Side-chain swaps in a minibinder against a Bacillales UBA domain-containing protein

The binder covers a mostly helical surface of a UBA domain-containing protein from Bacillales, where a hydrophobic patch is bordered by lysine and arginine side chains. All structures and binding outcomes described here are computed predictions, not measurements.

Target sequence: MEMNMTEEKTYLRKLVTLGFSATKTSIKLISEGRYDLALHYLSKANTHFVALENYVYSKDEKIMREEFIDAVVAFNNFYEEVLTNIRTSHSHQHSFIYFDDFKRKLVPVVGLVDSNIDLELN

Starting binder, 65 residues: SIGLTAEEWDEVLDFSDAIYPKVKSEEEFKEVVREYIREKNIGGLDEKQIEAAANVAAFFHYPGN

Computed backbone of the complex, before any changes:
């Protein structure tokens, strides 16, 4: 399916927004010790970031942005850290560090997909 | 892109995280963040860049808005 740039931006923003919202909910639930529910939200977030990754790789030209891939990698690192800590009954101290790293990697992605941010068109 | 370094983003986002529980709305959040960037002259941004930076910070607390 081919989308114009406005439709593409809207689609990507939806994936990033839903993915991040679910991730934020998961880390909150982790802080409350509600690990089973946190994993459900991480699975939901993962669905959106897999879709984002697949979309970006389907664009084989200059539209593919390393910022999207870096953000997806940072999400995967966070998800794996959470899974490891739950599996091994370890402290989740480092899960929050990985979440902060993911947030930082998401900064340029938010700048690219947010309709209220238009620096590159100024 | 917004012309902030990683260190400058850390400063903006850390401030925004601290102010989030003290504001009553997304609009107030953005105004407070814009004023912080402006007063500290973080990144030497113009007004359009300051607005964009505050919008990015707001995403992390108001992603569904």
């Amino acid at each position: 399916m081919e989308m114009n740039m406005t439709e593409e931006k809207t689609y990507l923003r939806k994936l990033v927004t839903l993915g991040f919202s679910a991730t934020k909910t998961s880390i909150k639930l982790i802080s409350e010790g509600r690990y089973d529910l946190a994993l459900h939200y991480l699975s939901k977030a993962n669905t959106h970031f897999v879709a984002l990754e697949n979309y970006v790789y389907s664009k084989d030209e200059k539209i593919m942005r390393e910022e999207f891939i870096d953000a997806v990698v940072a999400f995967n690192n966070f998800y794996e850290e959470v899974l490891t800590n739950i599996r091994t009954s370890h402290s989740h101290q480092h899960s929050f560090i990985y979440f902060d790293d993911f947030k930082r990697k998401l900064v340029p992605v938010v700048g690219l997909v947010d309709s209220n941010i238009d620096l590159e068109l100024n | 892109s917004i012309g902030l370094t990683a260190e400058e983003w850390d400063e903006v986002l850390d401030f925004s995280d601290a102010i989030y529980p003290k504001v009553k709305s997304e609009e107030e959040f953005k105004e407070v963040v814009r004023e912080y960037i402006r007063e500290k002259n973080i990144g030497g941004l113009d007004e359009k860049q300051i607005e964009a930076a505050a919008n990015v910070a707001a995403f992390f607390h108001y992603p569904g808005n």

The binder's third helix lays Val56, Phe59 and Phe60 across the patch, which includes target Phe20, Val107 and Val110. On its first helix, Asp10 and Asp14 form salt bridges with target Arg104, and Asp17 with target Lys103. Every swap is in the binder, and each variant is built on and compared with the current lead, initially this starting design.

The first variant has tyrosine in place of Ile2, which rests on target Leu119, and phenylalanine in place of Lys48, which has no stable target contact. Predicted binding is down. Tyr2 hydrogen-bonds to the backbone of target Gly111, while binder Leu13 and Asp14 lose their hold on target Arg104. Those losses may outweigh the new bond.

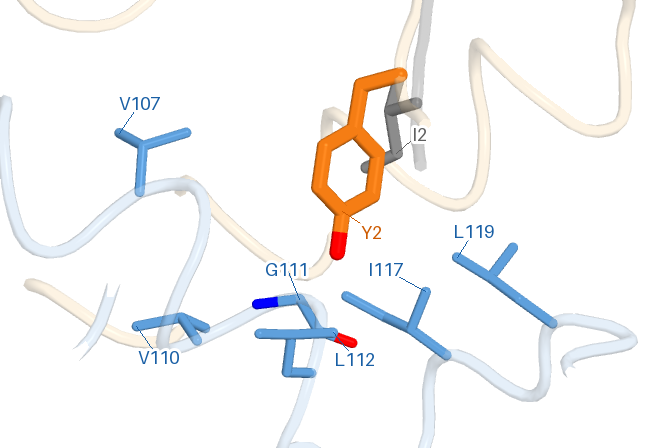
Tyrosine in place of Ile2 near target Gly111 and Leu119, with the old side chain gray, the new one orange and target residues blue. Here and below, any dashes link polar atoms that lie close in one sampled model; the description keeps to bonds found in a majority of the models.

Next come glycine in place of Ser1, which grazes target Leu119, and leucine in place of Ile2, which packs against it. The pair neither helps nor hurts predicted binding. Leu2 keeps the contact, as might be expected of a similarly sized hydrophobic residue.

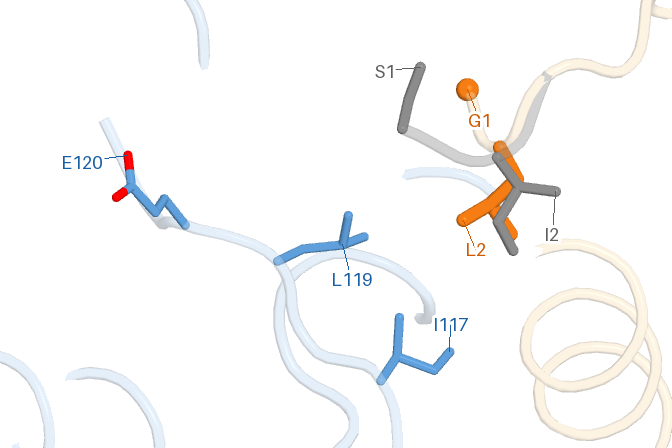
Glycine in place of Ser1 and leucine in place of Ile2, near target Ile117 and Leu119.

Proline in place of His61, which brushes target Lys24, is paired with valine in place of Pro63, which lies on target Phe20. The binder is expected to bind more tightly, and this variant becomes the current lead. Both new residues make backbone hydrogen bonds to target Lys24, and Val63 packs against target Thr17, Phe20, Ser21 and Lys24. Binder Phe59 loses target Val16, but closer docking of the chain's end seems to more than compensate.

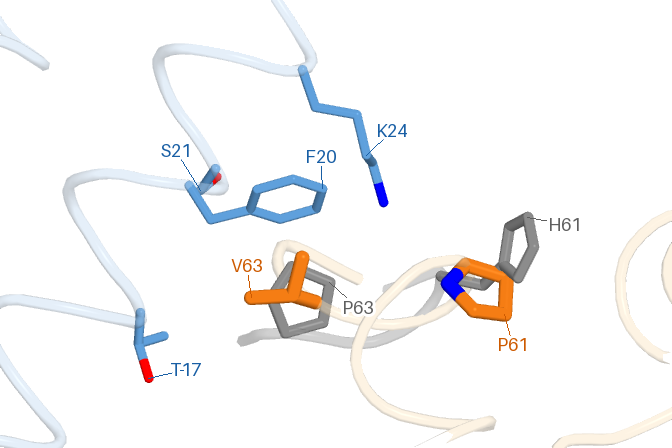
Proline in place of His61 and valine in place of Pro63, with target Thr17, Phe20, Ser21 and Lys24.

Asparagine in place of Asp10, a partner of target Arg104, comes with isoleucine in place of Val56, now against target Val110 and Ile117. Given these swaps, the binder is predicted to bind no differently. Asn10 hydrogen-bonds to the arginine and Ile56 adds target Gly111, so both appear to preserve their predecessors' roles.

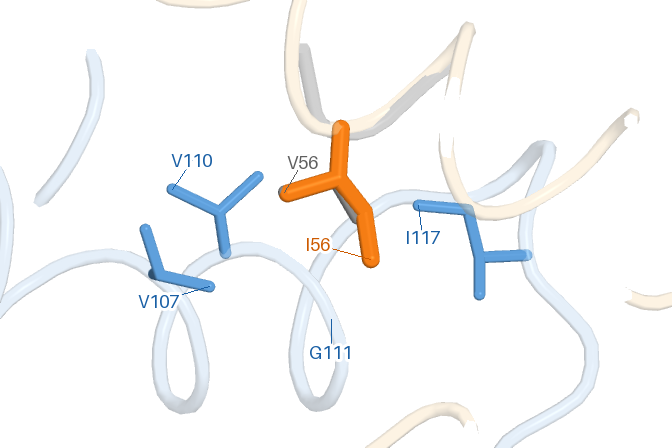
Isoleucine in place of Val56, with target Val107, Val110, Gly111 and Ile117.

Leucine goes in place of Asp17, which pairs with target Lys103, and isoleucine in place of Ala52, which skims target Ile117. Modelled binding falls below the current lead's. Neither new side chain finds a steady contact, and binder Val63 stops packing against target Lys24. Giving up a salt bridge for so little is a plausible cause.

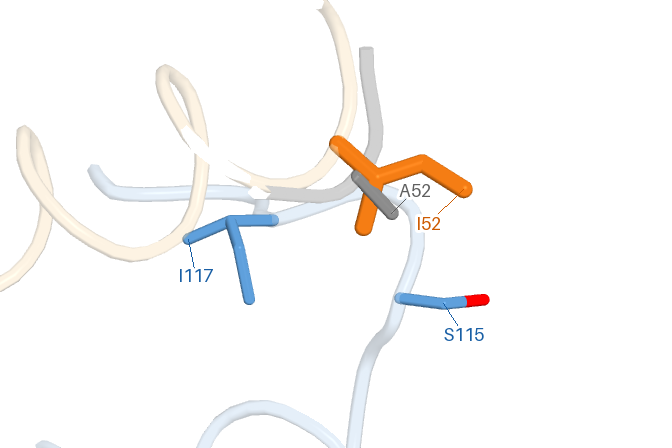
Isoleucine in place of Ala52, near target Ser115 and Ile117.

Another variant has leucine in place of Asp10, which bridges to target Arg104, and proline back in place of Val63, which covers target Thr17, Phe20, Ser21 and Lys24. This hurts predicted binding. Leu10 leans on the arginine, but the salt bridges from binder positions 10 and 14 both disappear. Pro63 loses target Thr17 and the backbone bond to Lys24. Either site could account for the drop.

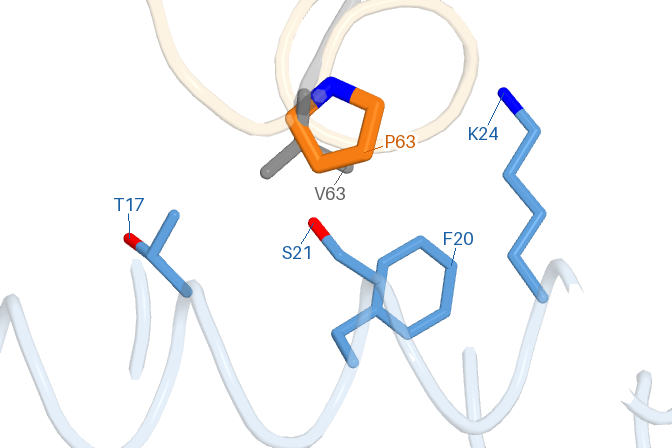
Proline in place of Val63, with target Thr17, Phe20, Ser21 and Lys24.

Phenylalanine in place of Asp17, the partner of target Lys103, accompanies tyrosine in place of Phe59, which sits on target Thr17, Phe20 and Val110. The binder is expected to bind far less tightly. Phe17 has no lasting contact, and Tyr59 hydrogen-bonds to target Thr17 but leaves Phe20. The hydroxyl's bonds apparently cannot repay the lost aromatic packing and salt bridge.

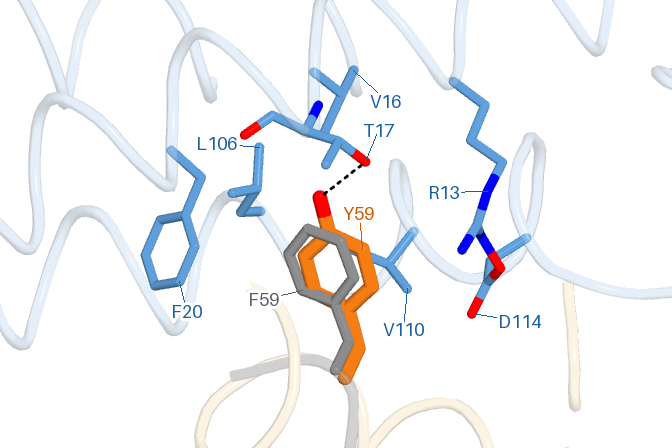
Tyrosine in place of Phe59, with target Thr17, Phe20 and Val110.

Tryptophan in place of Phe60 is combined with threonine in place of Val63. Binder Phe60 nestles among target Phe20, Lys103, Leu106, Val107 and Val110, while Val63 lies along the target helix from Thr17 to Lys24. This binder is predicted to bind much worse. Trp60 keeps the same neighbours, and Thr63 no longer packs against target Ser21 or Lys24. These modest changes do not fully explain so large a drop, though the bigger ring may fit poorly.

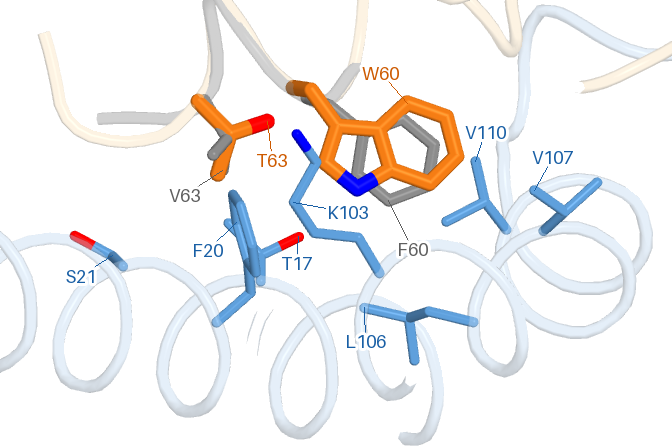
Tryptophan in place of Phe60 and threonine in place of Val63, with target Phe20, Leu106 and Val107.

Alanine in place of Ser1, now without a steady contact, joins leucine in place of Phe59, the ring against target Thr17, Phe20 and Val110. Predicted binding is sharply down. Ala1 only grazes target Leu112, while Leu59 misses target Phe20. Binder Asn55 and Val63 also lose packing against target Ile117 and Lys24, respectively. Since position 1 tolerates glycine in an earlier pair, the missing ring is the likelier cause.

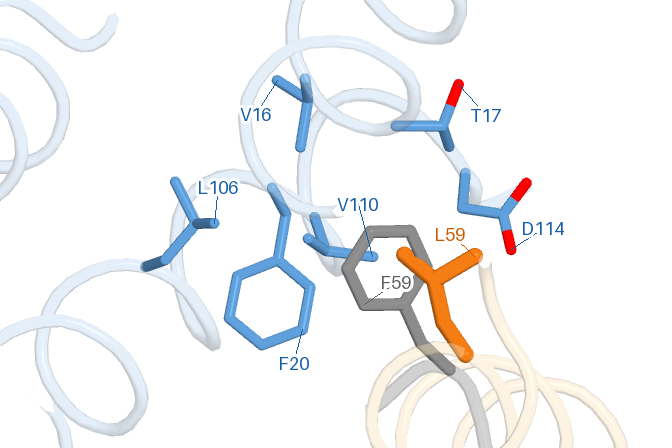
Leucine in place of Phe59, with target Thr17, Phe20 and Val110.

Glycine in place of Phe59 and methionine in place of Phe60 alter both residues that share target Phe20 and Val110. The swaps hurt predicted binding severely. The variant has no reliable bound arrangement, so its contacts cannot be read. Removing both rings probably strips out the hydrophobic centre of the interface, and glycine may also loosen the helix.

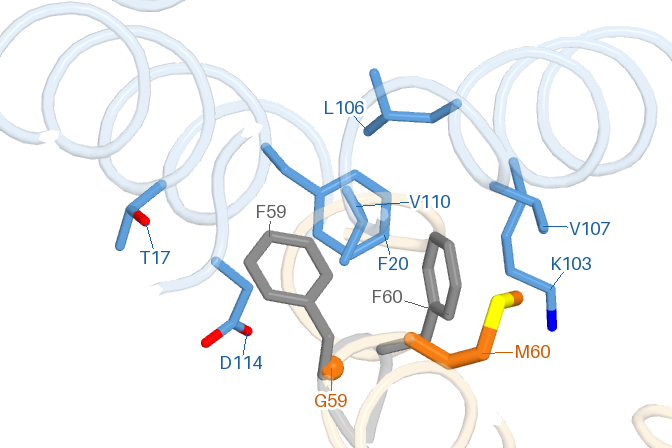
Glycine in place of Phe59 and methionine in place of Phe60, overlaid on the earlier design's pose beside target Phe20 and Val110.

Lysine in place of Ala6 and methionine in place of Ala57 change residues with no steady target contact. With them, the binder is expected to bind more tightly, and both are carried into the current lead. Met57 reaches target Val107, while Lys6 stays free. Binder Leu13 gains target Lys103, and binder Phe59 regains target Val16. The long, flexible methionine plausibly fills space that alanine leaves empty, although neither swap is tested alone.

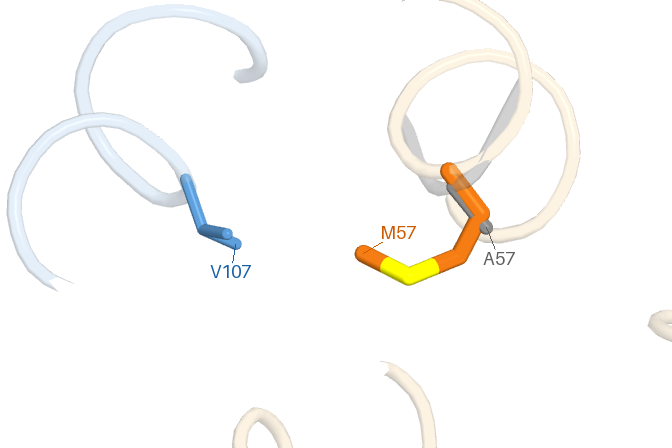
Methionine in place of Ala57, beside target Val107.

Valine in place of Met57, which touches target Val107, is paired with glutamate in place of Val63, now resting on target Thr17 and Phe20. Given this pair, the binder is predicted to bind worse. All of that packing goes, though Glu63 keeps the backbone bond to target Lys24. Valine seems too short for position 57, and a carboxylate is probably a poor neighbour for the target's aromatic ring.

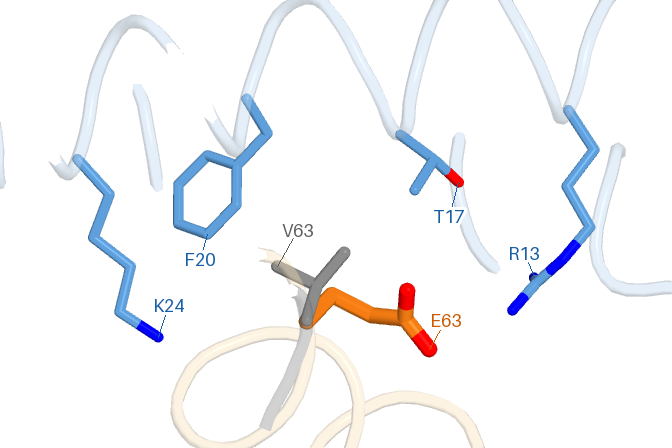
Glutamate in place of Val63, with target Thr17, Phe20 and Lys24.

Leucine in place of Ile2, which has no stable contact in the current lead, comes with glycine in place of Ala52, which lies against target Ile117. Predicted binding is flat. Leu2 picks up that isoleucine as Gly52 nearly lets it go, so the changes may offset each other or simply matter little.

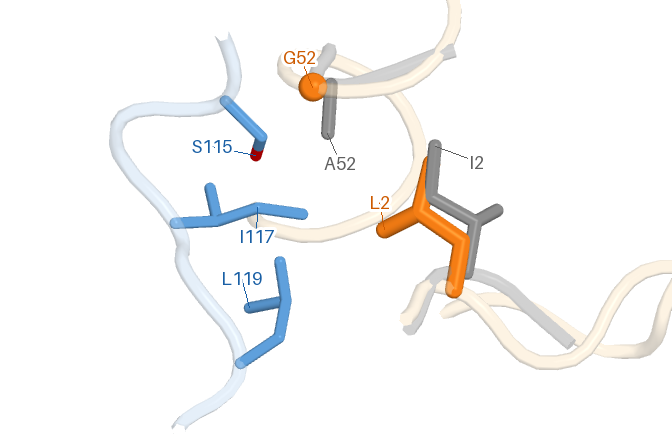
Leucine in place of Ile2 and glycine in place of Ala52, near target Ile117 and Leu119.

Lysine goes in place of Leu13, which lies along target Lys103 and Arg104, and tyrosine in place of Phe59, which contacts target Val16, Thr17, Phe20 and Val110. This greatly harms modelled binding. Lys13 touches target Val107 but brings positive charge close to target Lys103, whose salt bridge with binder Asp17 breaks. Tyr59 hydrogen-bonds to target Thr17 and loses Val16. Charge repulsion and a hydroxyl in a largely nonpolar site may both contribute.

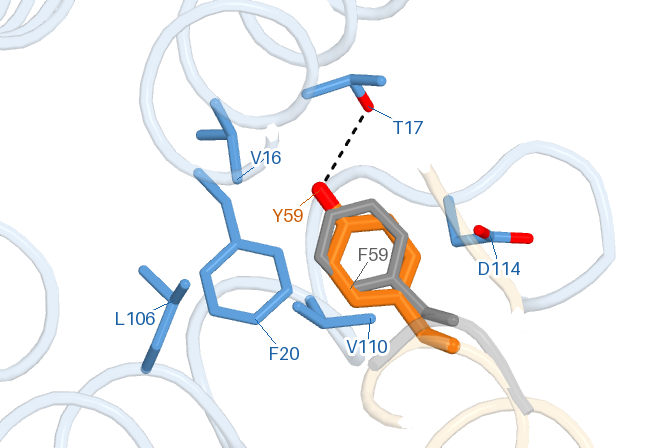
Tyrosine in place of Phe59, with target Val16, Thr17, Phe20 and Val110.

Isoleucine in place of Ala52, next to target Ile117, is combined with glutamate in place of Tyr62, which only brushes target Lys24. The binder is expected to bind much less tightly. Ile52 keeps its contact, Glu62 holds none, and binder Val63 comes off target Phe20. The contacts say little about the size of the loss; Tyr62 may help position the end of the binder.

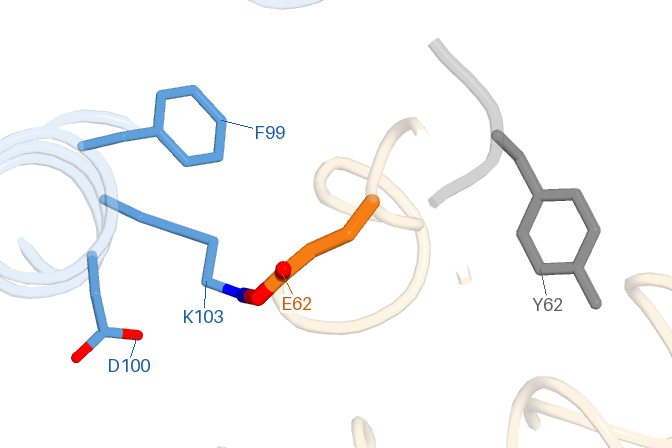
Glutamate in place of Tyr62, with the earlier binder overlaid on the variant's pose near target Phe99, Asp100 and Lys103.

Asparagine in place of Phe60, the ring amid target Phe20, Leu106, Val107 and their neighbours, accompanies glutamine in place of Tyr62, at the fringe of target Lys24. Given both, the binder is predicted to bind far worse. No dependable docking emerges from which to read contacts. A small polar amide is presumably a poor substitute for a ring in this hydrophobic site, though the loss of Tyr62 may share the blame.

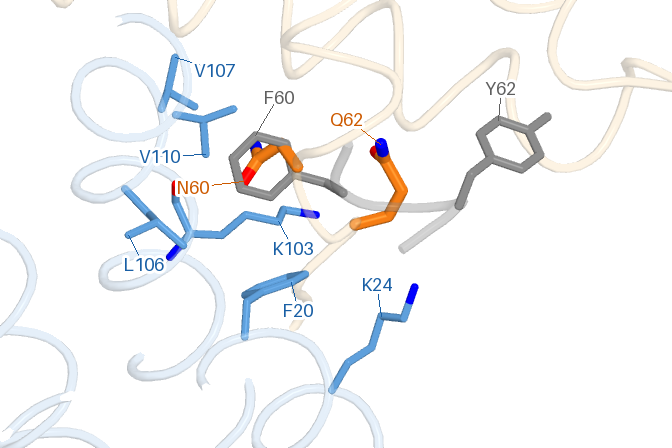
Asparagine in place of Phe60 and glutamine in place of Tyr62, overlaid on the earlier design's pose beside target Phe20, Lys24 and Leu106.

Tyrosine is put in place of both Asp14, which pairs with target Arg104, and Phe59, which covers target Val16, Thr17, Phe20 and Val110. Computed binding is far below the current lead's. Tyr14 finds no steady partner, and binder Asp10 also loses its bridge to the arginine. Tyr59 again bonds to target Thr17 and gives up Val16. Every variant with Tyr59 fares badly, which suggests the hydroxyl is unwelcome, but each also loses a salt bridge.

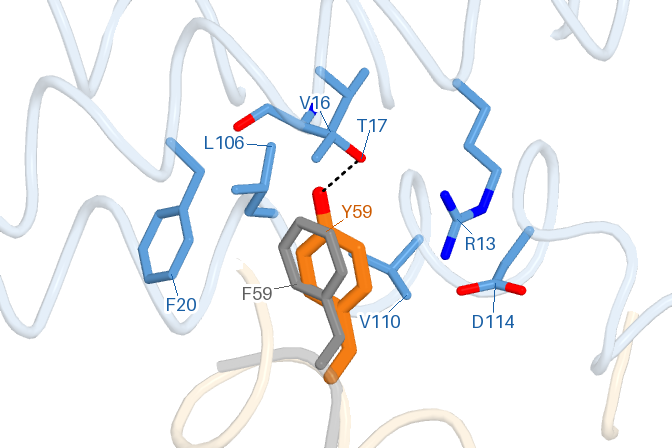
Tyrosine in place of Phe59, with target Arg13, Val16, Thr17 and Phe20.

Leucine in place of Phe59 and alanine in place of Val63 change residues that both rest on target Thr17 and Phe20. The pair hurts predicted binding. Leu59 keeps those contacts and target Val110 but loses Val16, while Ala63 retains only the backbone bond to target Lys24. The smaller side chains probably cover this helix less completely.

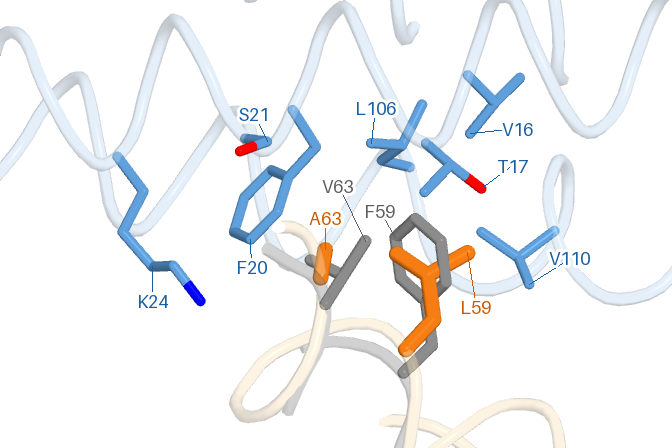
Leucine in place of Phe59 and alanine in place of Val63, with target Val16, Thr17, Phe20 and Lys24.

Aspartate in place of Glu35, a second-helix residue with no stable target contact, joins proline in place of Val63, which meets target Thr17, Phe20 and Lys24. The binder is expected to bind far less tightly. Neither new residue holds the target. Binder Tyr62 settles against target Lys24, but the backbone bonds to that lysine from binder positions 60, 61 and 63 vanish. Proline's rigid backbone likely redirects the end of the chain.

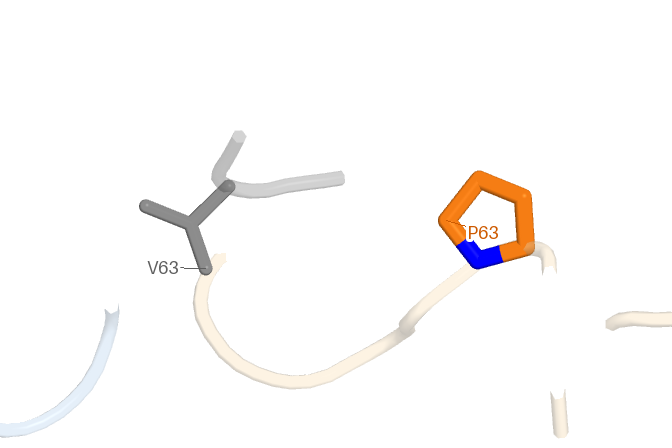
Proline in place of Val63, with the earlier binder overlaid on the variant's pose and no target residues drawn.

The best design overall carries lysine in place of Ala6, methionine in place of Ala57, proline in place of His61 and valine in place of Pro63. It is predicted to bind far better than the start, and its interface is modelled with confidence.

Final binder: SIGLTKEEWDEVLDFSDAIYPKVKSEEEFKEVVREYIREKNIGGLDEKQIEAAANVMAFFPYVGN

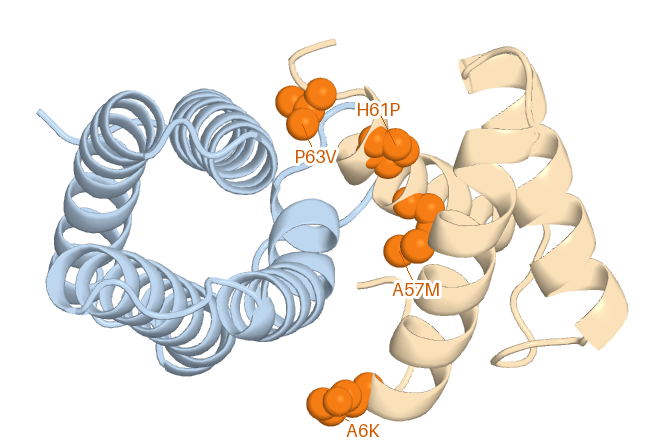
The whole final complex, with the target pale blue, the binder pale orange and side chains that differ from the start as orange spheres.

Against this target, the predictions favor phenylalanine at binder positions 59 and 60, covering the patch around target Phe20 and Val110. Every variant with a smaller, larger or more polar residue at either position does worse, although each carries a second swap. Around this core they favor hydrophobic side chains: one as long as methionine at 57 to reach target Val107, and valine at 63 against target Thr17 and Phe20. Together with Pro61, that valine presents the binder's backbone to target Lys24.

On the first helix, the predictions favor aspartates at 10, 14 and 17 facing target Arg104 and Lys103, with an uncharged leucine at 13. Conservative changes appear tolerated, including leucine at 2, asparagine at 10, glycine at 52 and isoleucine at 56. On the evidence of paired swaps, the changes to avoid are hydrophobic or aromatic replacements for the aspartates, positive charge at 13, isoleucine at 52, loss of Tyr62, and proline or a small or polar residue at 63. A new hydrogen bond is not predicted to pay off when packing and salt bridges are lost along with it.